# Nanobody substitutions against a putative bacterial transcriptional regulator

The target was a putative transcriptional regulator from bacteria.

Target sequence: MKVTTKKWDASEYLDSPEMIHEYLQAAFAEGDSELLLAAIGNVAKARGMSEIARKTNLSRQNLYKALGPNGAPKFDTVKKVIEALGCKLAVM

Starting nanobody: QLQLVESGGGLVQAGGSMRLSCAASGSISVYIMGWHRQAPGKQRELVAAILLRLIYYDDSVKGRFTISRDNTKNTVYLQMNSLKVEDTAVYYCAREEPRDPDLAYWGQGTQVTVSS

Predicted structure:
Amino acid sequence: MKVTTKKWDASEYLDSPEMIHEYLQAAFAEGDSELLLAAIGNVAKARGMSEIARKTNLSRQNLYKALGPNGAPKFDTVKKVIEALGCKLAVM
Amino acid sequence: QLQLVESGGGLVQAGGSMRLSCAASGSISVYIMGWHRQAPGKQRELVAAILLRLIYYDDSVKGRFTISRDNTKNTVYLQMNSLKVEDTAVYYCAREEPRDPDLAYWGQGTQVTVSS
Repeated sequence: MKVTTKKWDASEYLDSPEMIHEYLQAAFAEGDSELLLAAIGNVAKARGMSEIARKTNLSRQNLYKALGPNGAPKFDTVKKVIEALGCKLAVM
Repeated sequence: QLQLVESGGGLVQAGGSMRLSCAASGSISVYIMGWHRQAPGKQRELVAAILLRLIYYDDSVKGRFTISRDNTKNTVYLQMNSLKVEDTAVYYCAREEPRDPDLAYWGQGTQVTVSS
């Protein structure tokens, strides 16, 4: 028997630069790469995949696939998306 | 393996209050945590969810229920006020899988019964 539940799409509410930064920082700190990719995907949806695709010079289709449940994006792709979101990767 | 244990359910009269707790054996701070409920003969439905400072409530409970968490105790709470008979259900705590929202860790549930 399948359990049918309503889903909450948190990406609808990730619309401030401060919340986006806090969310990505916490996801990085957790150390779980699947959690991190999910967080990046939620933020990218919140900003709009078309805008992120334009900024990264990647197709919208490839972004959805890369950031989706079974995606395994290259690091260069992840870095480009993070930078398109207005963030910078750093080693402290 | 993550374990979720709900507690705090029981019998309460309509108009009353009750607080549910969900103790997790691991981190909850950056995961989507949710309270779901399943009434007899009905499908399990999402009641409230929390991610960081973002909070969701189903319209049927908005203004009456409050979800919160204590990251130091890895515990999620559901404060239920102004309870109605239609709130009677088994309440389940869930932690969503990050990349597959159709999968989650689930607790065993706690019964809430609201009598008129």

Every structure and binding effect described here was predicted by computation, not measured.

## CDR3 residue 99 and the CDR2 edge

Trial 1, I55T/R99M, left the modelled interaction about as strong as in the starting design, which remained the reference. Binder residue 55 only grazed target Trp8 either way. Binder Arg99 had formed a salt bridge with target Glu34 and hydrogen bonds to the Gly68 and Gly71 backbone. Methionine, capable of neither, rested on target Leu67 and Gly68 in a shifted pose.

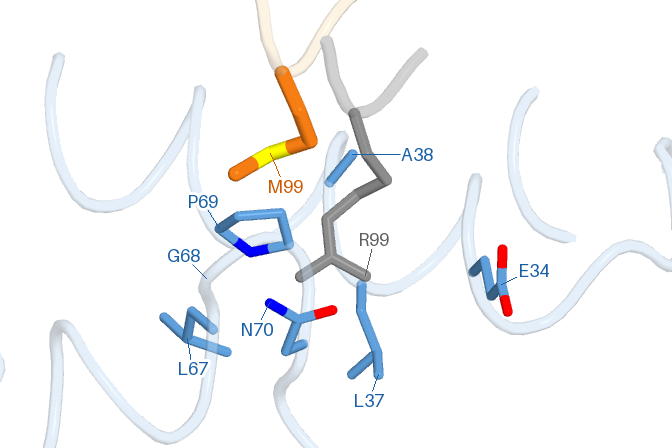
R99M near target Glu34, Leu67 and Gly68, with the old side chain gray, the new one orange and target residues blue. Here and below, any dashes link polar atoms that lie close in one sampled model; the text goes by what most predictions agree on, which may be fewer bonds.

R99G alone, in trial 2, also made little difference to the predicted interaction. Glycine gave up the arginine's contacts and merely brushed target Asn42 and Lys45. That polar network apparently added little net benefit, perhaps because stripping water from charged groups offsets what their pairing gains.

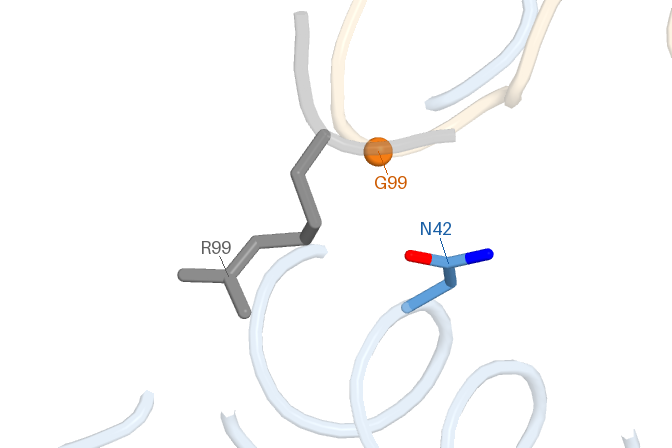
R99G near target Asn42, with the old binder laid onto the new pose.

With Y56G in trial 3, the modelled interaction got stronger, and this variant became the reference. Binder Tyr56 had hydrogen-bonded to target Lys6 and leaned on Trp8, whereas glycine hardly reached Trp8 and Tyr13. Elsewhere, binder Tyr31 gained a hydrogen bond to target Asp32. Removing the ring may have let the nanobody settle more comfortably.

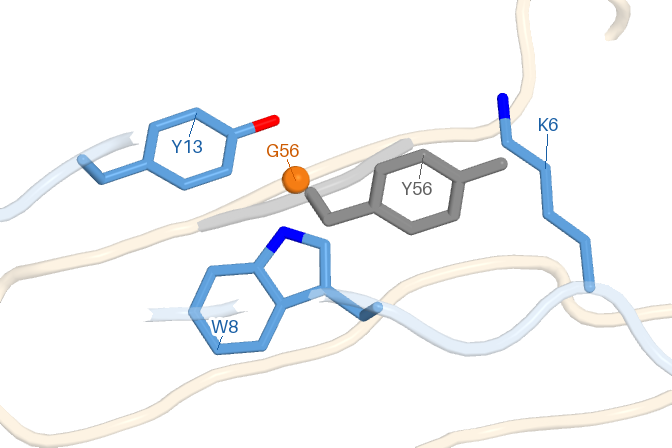
Y56G beside target Lys6, Trp8 and Tyr13.

Trial 4 combined R53G/R99A and weakened the predicted interaction. Binder Arg53 had lain against target Met19 and paired with Glu22, but glycine kept no stable contact. The nanobody moved, placing its Ala99 against target Asn42 and Ala46. Since losing Arg99 had been tolerated earlier, position 53 was the likelier cause.

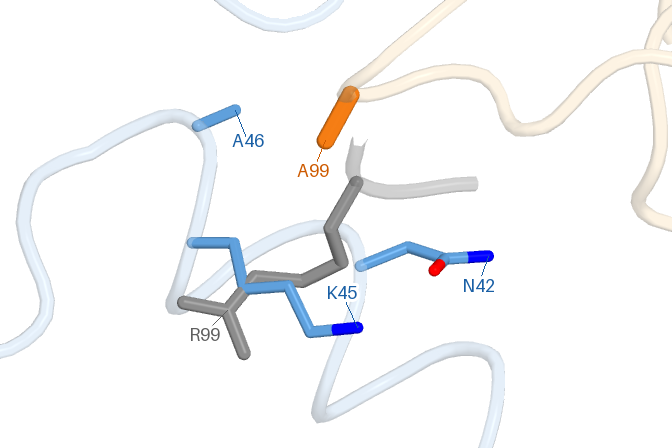
R99A near target Asn42, Lys45 and Ala46, with the old binder laid onto the new pose.

## Around target Trp8 and Tyr23

I32V/R99F made the modelled interaction weaker in trial 5. Binder Val32 still met target Trp8, while Phe99 covered much of the arginine's surface without its polar bonds. The salt bridge from binder Asp102 to target Lys7 disappeared, as did Tyr31's hydrogen bond. Neither substitution could be blamed separately.

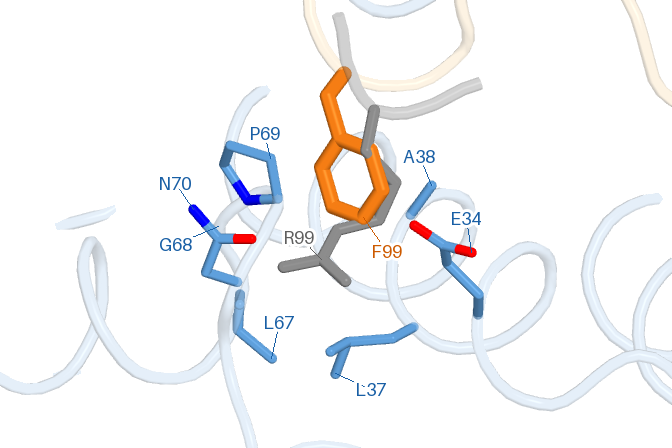
R99F among target Glu34, Leu37, Ala38 and Pro69.

In trial 6, S27M/L51F left the computed interaction much weaker. Binder Ser27 had hydrogen-bonded to target Glu30, and binder Leu51 had nestled against target Trp8 and Tyr23. The variant could not be placed reliably, so crowding of those rings by phenylalanine was only a possibility.

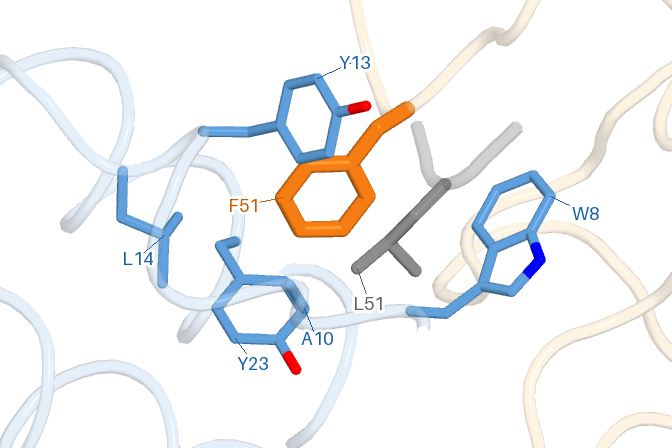
L51F near target Trp8, Tyr13 and Tyr23.

Trial 7 introduced R53T/R99Y, and the predicted interaction weakened. Replacing both binder arginines removed the charges that had paired with target Glu22 and Glu34. The resulting pose was too uncertain to show what the new side chains touched.

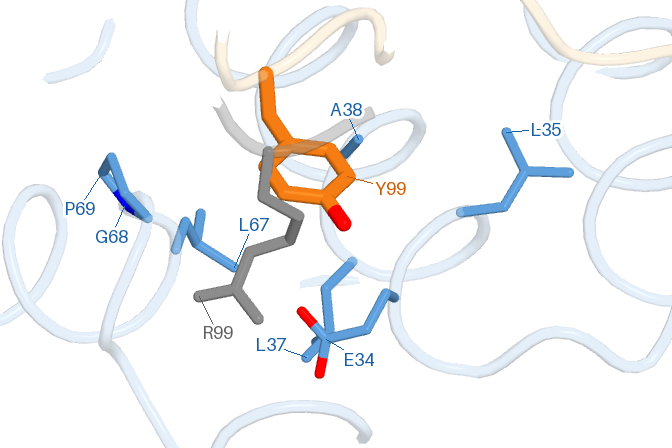
R99Y near target Glu34, Leu37 and Pro69, with the variant laid onto the earlier design's pose.

After I32F/P98I in trial 8, the modelled interaction was weaker. Both new side chains reached further, binder Phe32 adding target Asp9 and binder Ile98 adding target Ala38 and Ala39. However, binder Leu51 and Leu54 lost contact with target Trp8, suggesting that the added bulk disturbed existing packing.

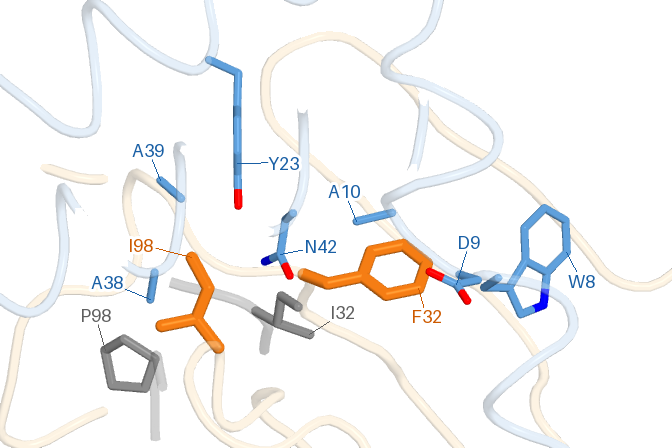
I32F/P98I with target Trp8, Asp9, Ala38 and Ala39.

Trial 9 tested I32F by itself, which was enough to weaken the predicted interaction. Phenylalanine lay against target Trp8 as isoleucine had, and binder Leu54 lost touch with target Leu14. This small change did not clearly explain the result, though a rigid ring may have fitted less well.

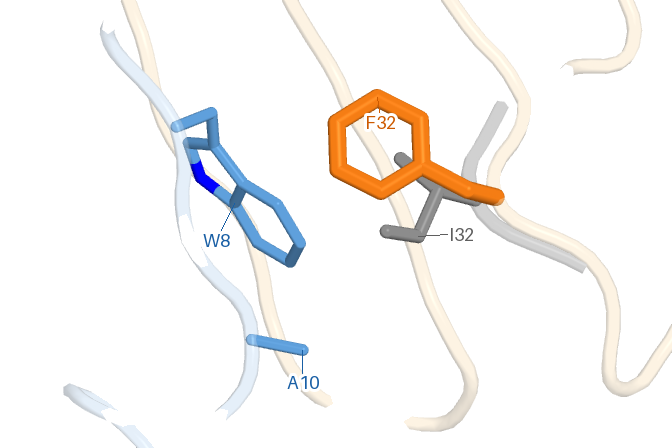
I32F beside target Trp8 and Ala10.

## CDR1 and target Glu30

S27N, in trial 10, kept the modelled interaction essentially unchanged and was not carried forward. Binder Asn27 hydrogen-bonded to target Glu30 just as serine had, so either small donor seemed to suit that carboxylate.

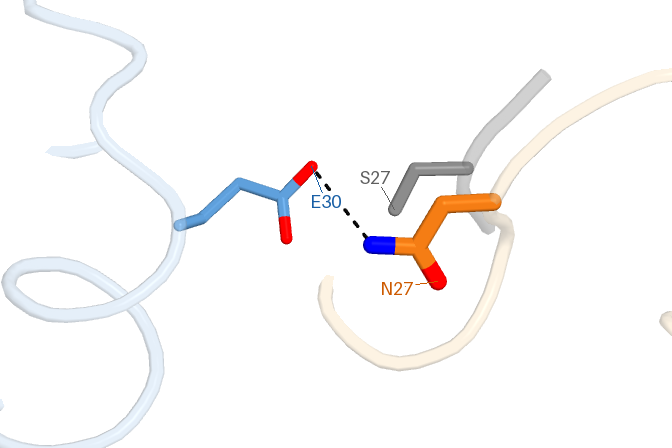
S27N beside target Glu30.

For V30Y/P101W in trial 11, the computed interaction came out weaker. Binder Tyr30 kept valine's contacts with target Ala26, Glu30 and Leu35, while binder Trp101 made a backbone hydrogen bond with target Lys7, where proline had packed. Binder Ser27 lost its hydrogen bond, and Tyr31 came off target Leu35. One or both large rings may have displaced their neighbours.

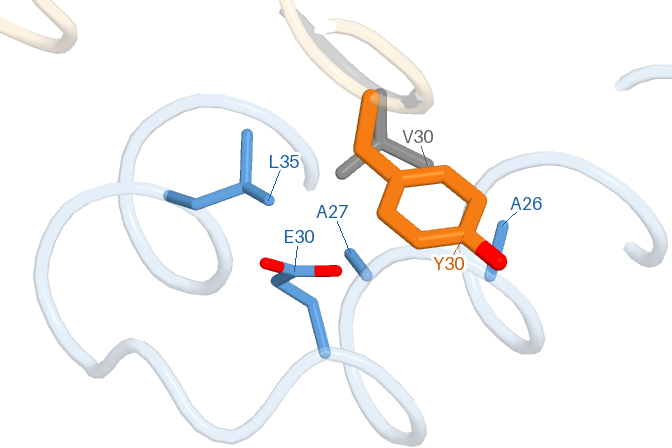
V30Y with target Ala26, Glu30 and Leu35.

## The loops along the target's helices

Trial 12, R53V, strengthened the modelled interaction and became the reference. Binder residue 53 traded its salt bridge and its contact with target Met19 for packing against Glu22 and Tyr23. Neighbouring binder Leu52 gained target Ala26 and Ala27, although binder Ser27 and Tyr31 lost their hydrogen bonds. A compact hydrophobic group appeared to suit this helix better than a long, charged one.

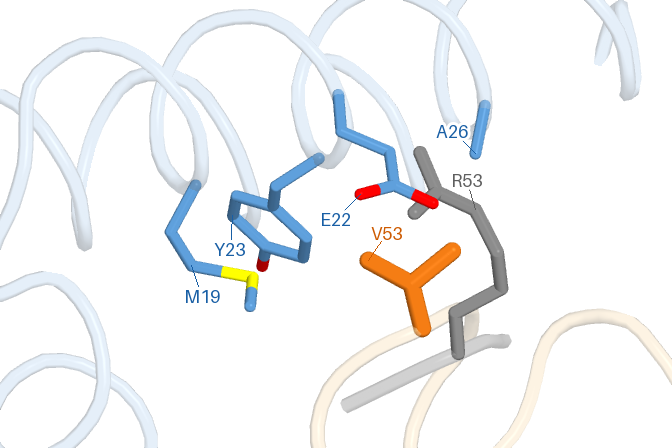
R53V near target Met19, Glu22 and Tyr23, with the old binder laid onto the new pose.

With L51R/R99G in trial 13, the predicted interaction got far weaker. Binder Arg51 only skimmed target Trp8, Tyr23 and nearby residues, and binder Gly99 scarcely reached target Pro69. R99G had been neutral in an earlier background, so suspicion fell on the charge placed where leucine had packed between aromatic rings.

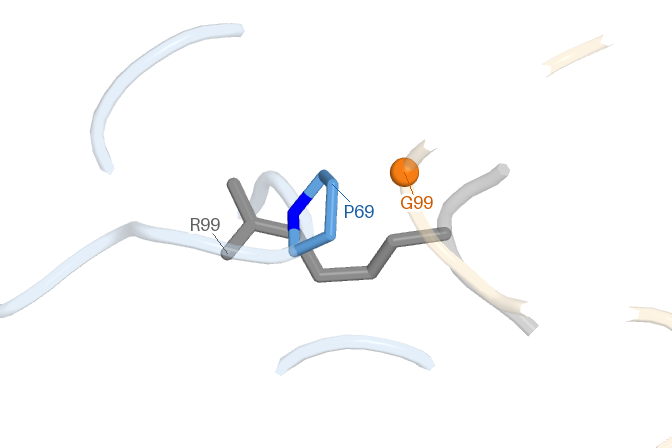
R99G near target Pro69, with the old binder laid onto the new pose.

V30T/L52V gave a stronger modelled interaction in trial 14, and both substitutions entered the reference. Binder Thr30 retained contacts with target Glu30, Asp32 and Leu35. Binder Val52 kept target Ala26 and Leu35 but relinquished Tyr23, Ala27 and Glu30. The hydroxyl may have suited its acidic surroundings, or the shorter valine may have fitted more easily, but the contacts did not settle it.

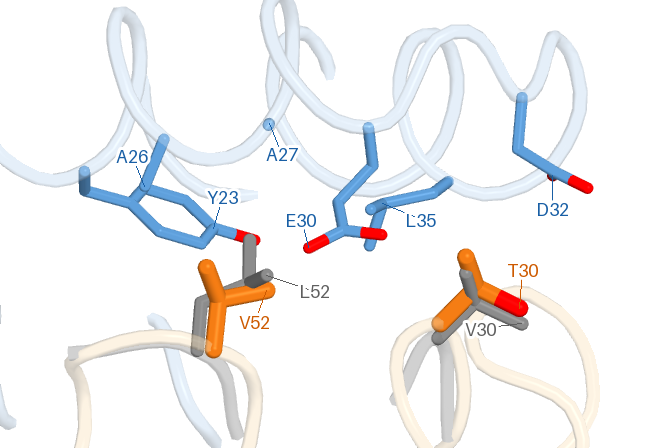
V30T/L52V with target Ala26, Glu30, Asp32 and Leu35.

Trial 15 brought T30R/R99L, which weakened the computed interaction sharply. In an altered pose, binder Arg30 left threonine's site for target Ala38, and binder Leu99 moved to target Ser11, Asn42, Lys45 and Ala46. Despite its complementary charge, arginine may have been too long for the acidic site, though its effect was not isolated.

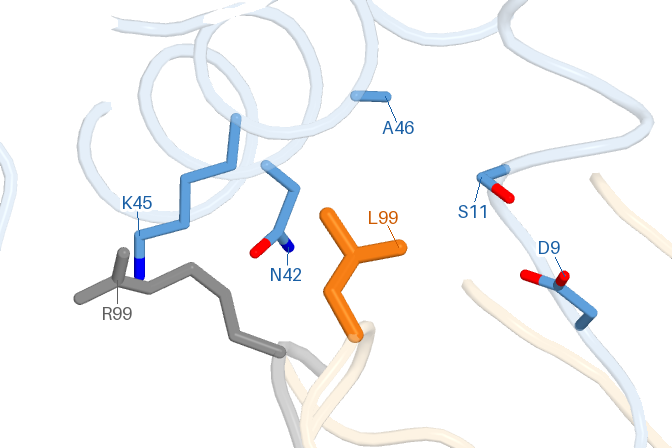
R99L near target Ser11, Asn42, Lys45 and Ala46, with the old binder laid onto the new pose.

In trial 16, V53S made the modelled interaction much weaker. Binder Ser53 hydrogen-bonded to target Glu22 but lost valine's packing on Tyr23. The nanobody shifted, pulling its Thr30 off target Asp32 and Leu35 and its Val52 off target Ala26. A hydrogen bond apparently could not replace nonpolar contact here.

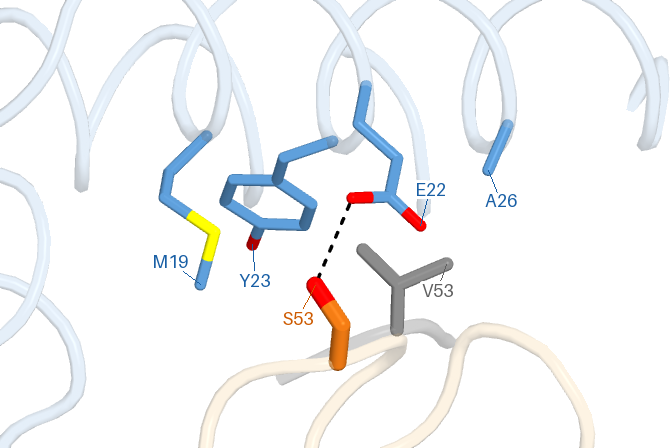
V53S near target Glu22, Tyr23 and Ala26.

## The interface as a whole

The best design came from trial 14 and carried V30T/L52V/R53V/Y56G. It had a confidently modelled interface and a predicted interaction far stronger than the start's.

Final nanobody: QLQLVESGGGLVQAGGSMRLSCAASGSISTYIMGWHRQAPGKQRELVAAILVVLIGYDDSVKGRFTISRDNTKNTVYLQMNSLKVEDTAVYYCAREEPRDPDLAYWGQGTQVTVSS

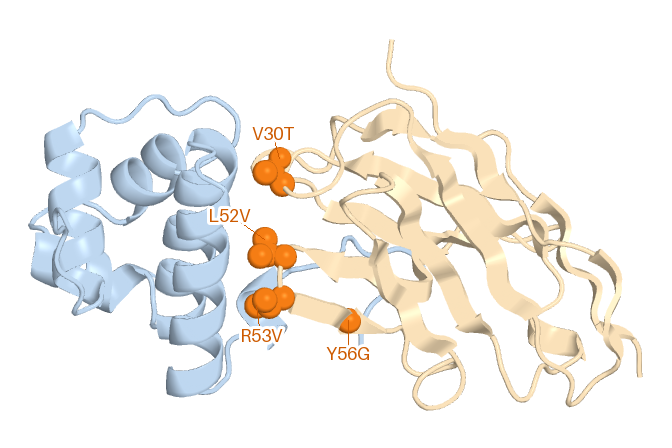
The final complex, with the target pale blue, the binder pale orange and side chains differing from the start as orange spheres.

The predictions favored an aliphatic binder surface around target Trp8 and Tyr23, built from Ile32, Leu46, Ala49, Leu51 and Leu54. Single substitutions supported compact, hydrophobic valine at binder position 53 and glycine over tyrosine at 56. Binder Thr30 and Val52, both against target Leu35, were favored as a pair.

Binder Ser29, Arg99 and Asp102 supplied polar contacts to target Glu30, Glu34 and Lys7, respectively. Arg99 was dispensable in the starting design, although no variant replacing it came out ahead.

The predictions argued against phenylalanine at binder position 32 and serine at 53. Less directly, through paired substitutions, they also disfavored aromatic or charged side chains at 30 and 51. Overall, they rewarded snug packing by modestly sized side chains over added bulk or an extra polar bond.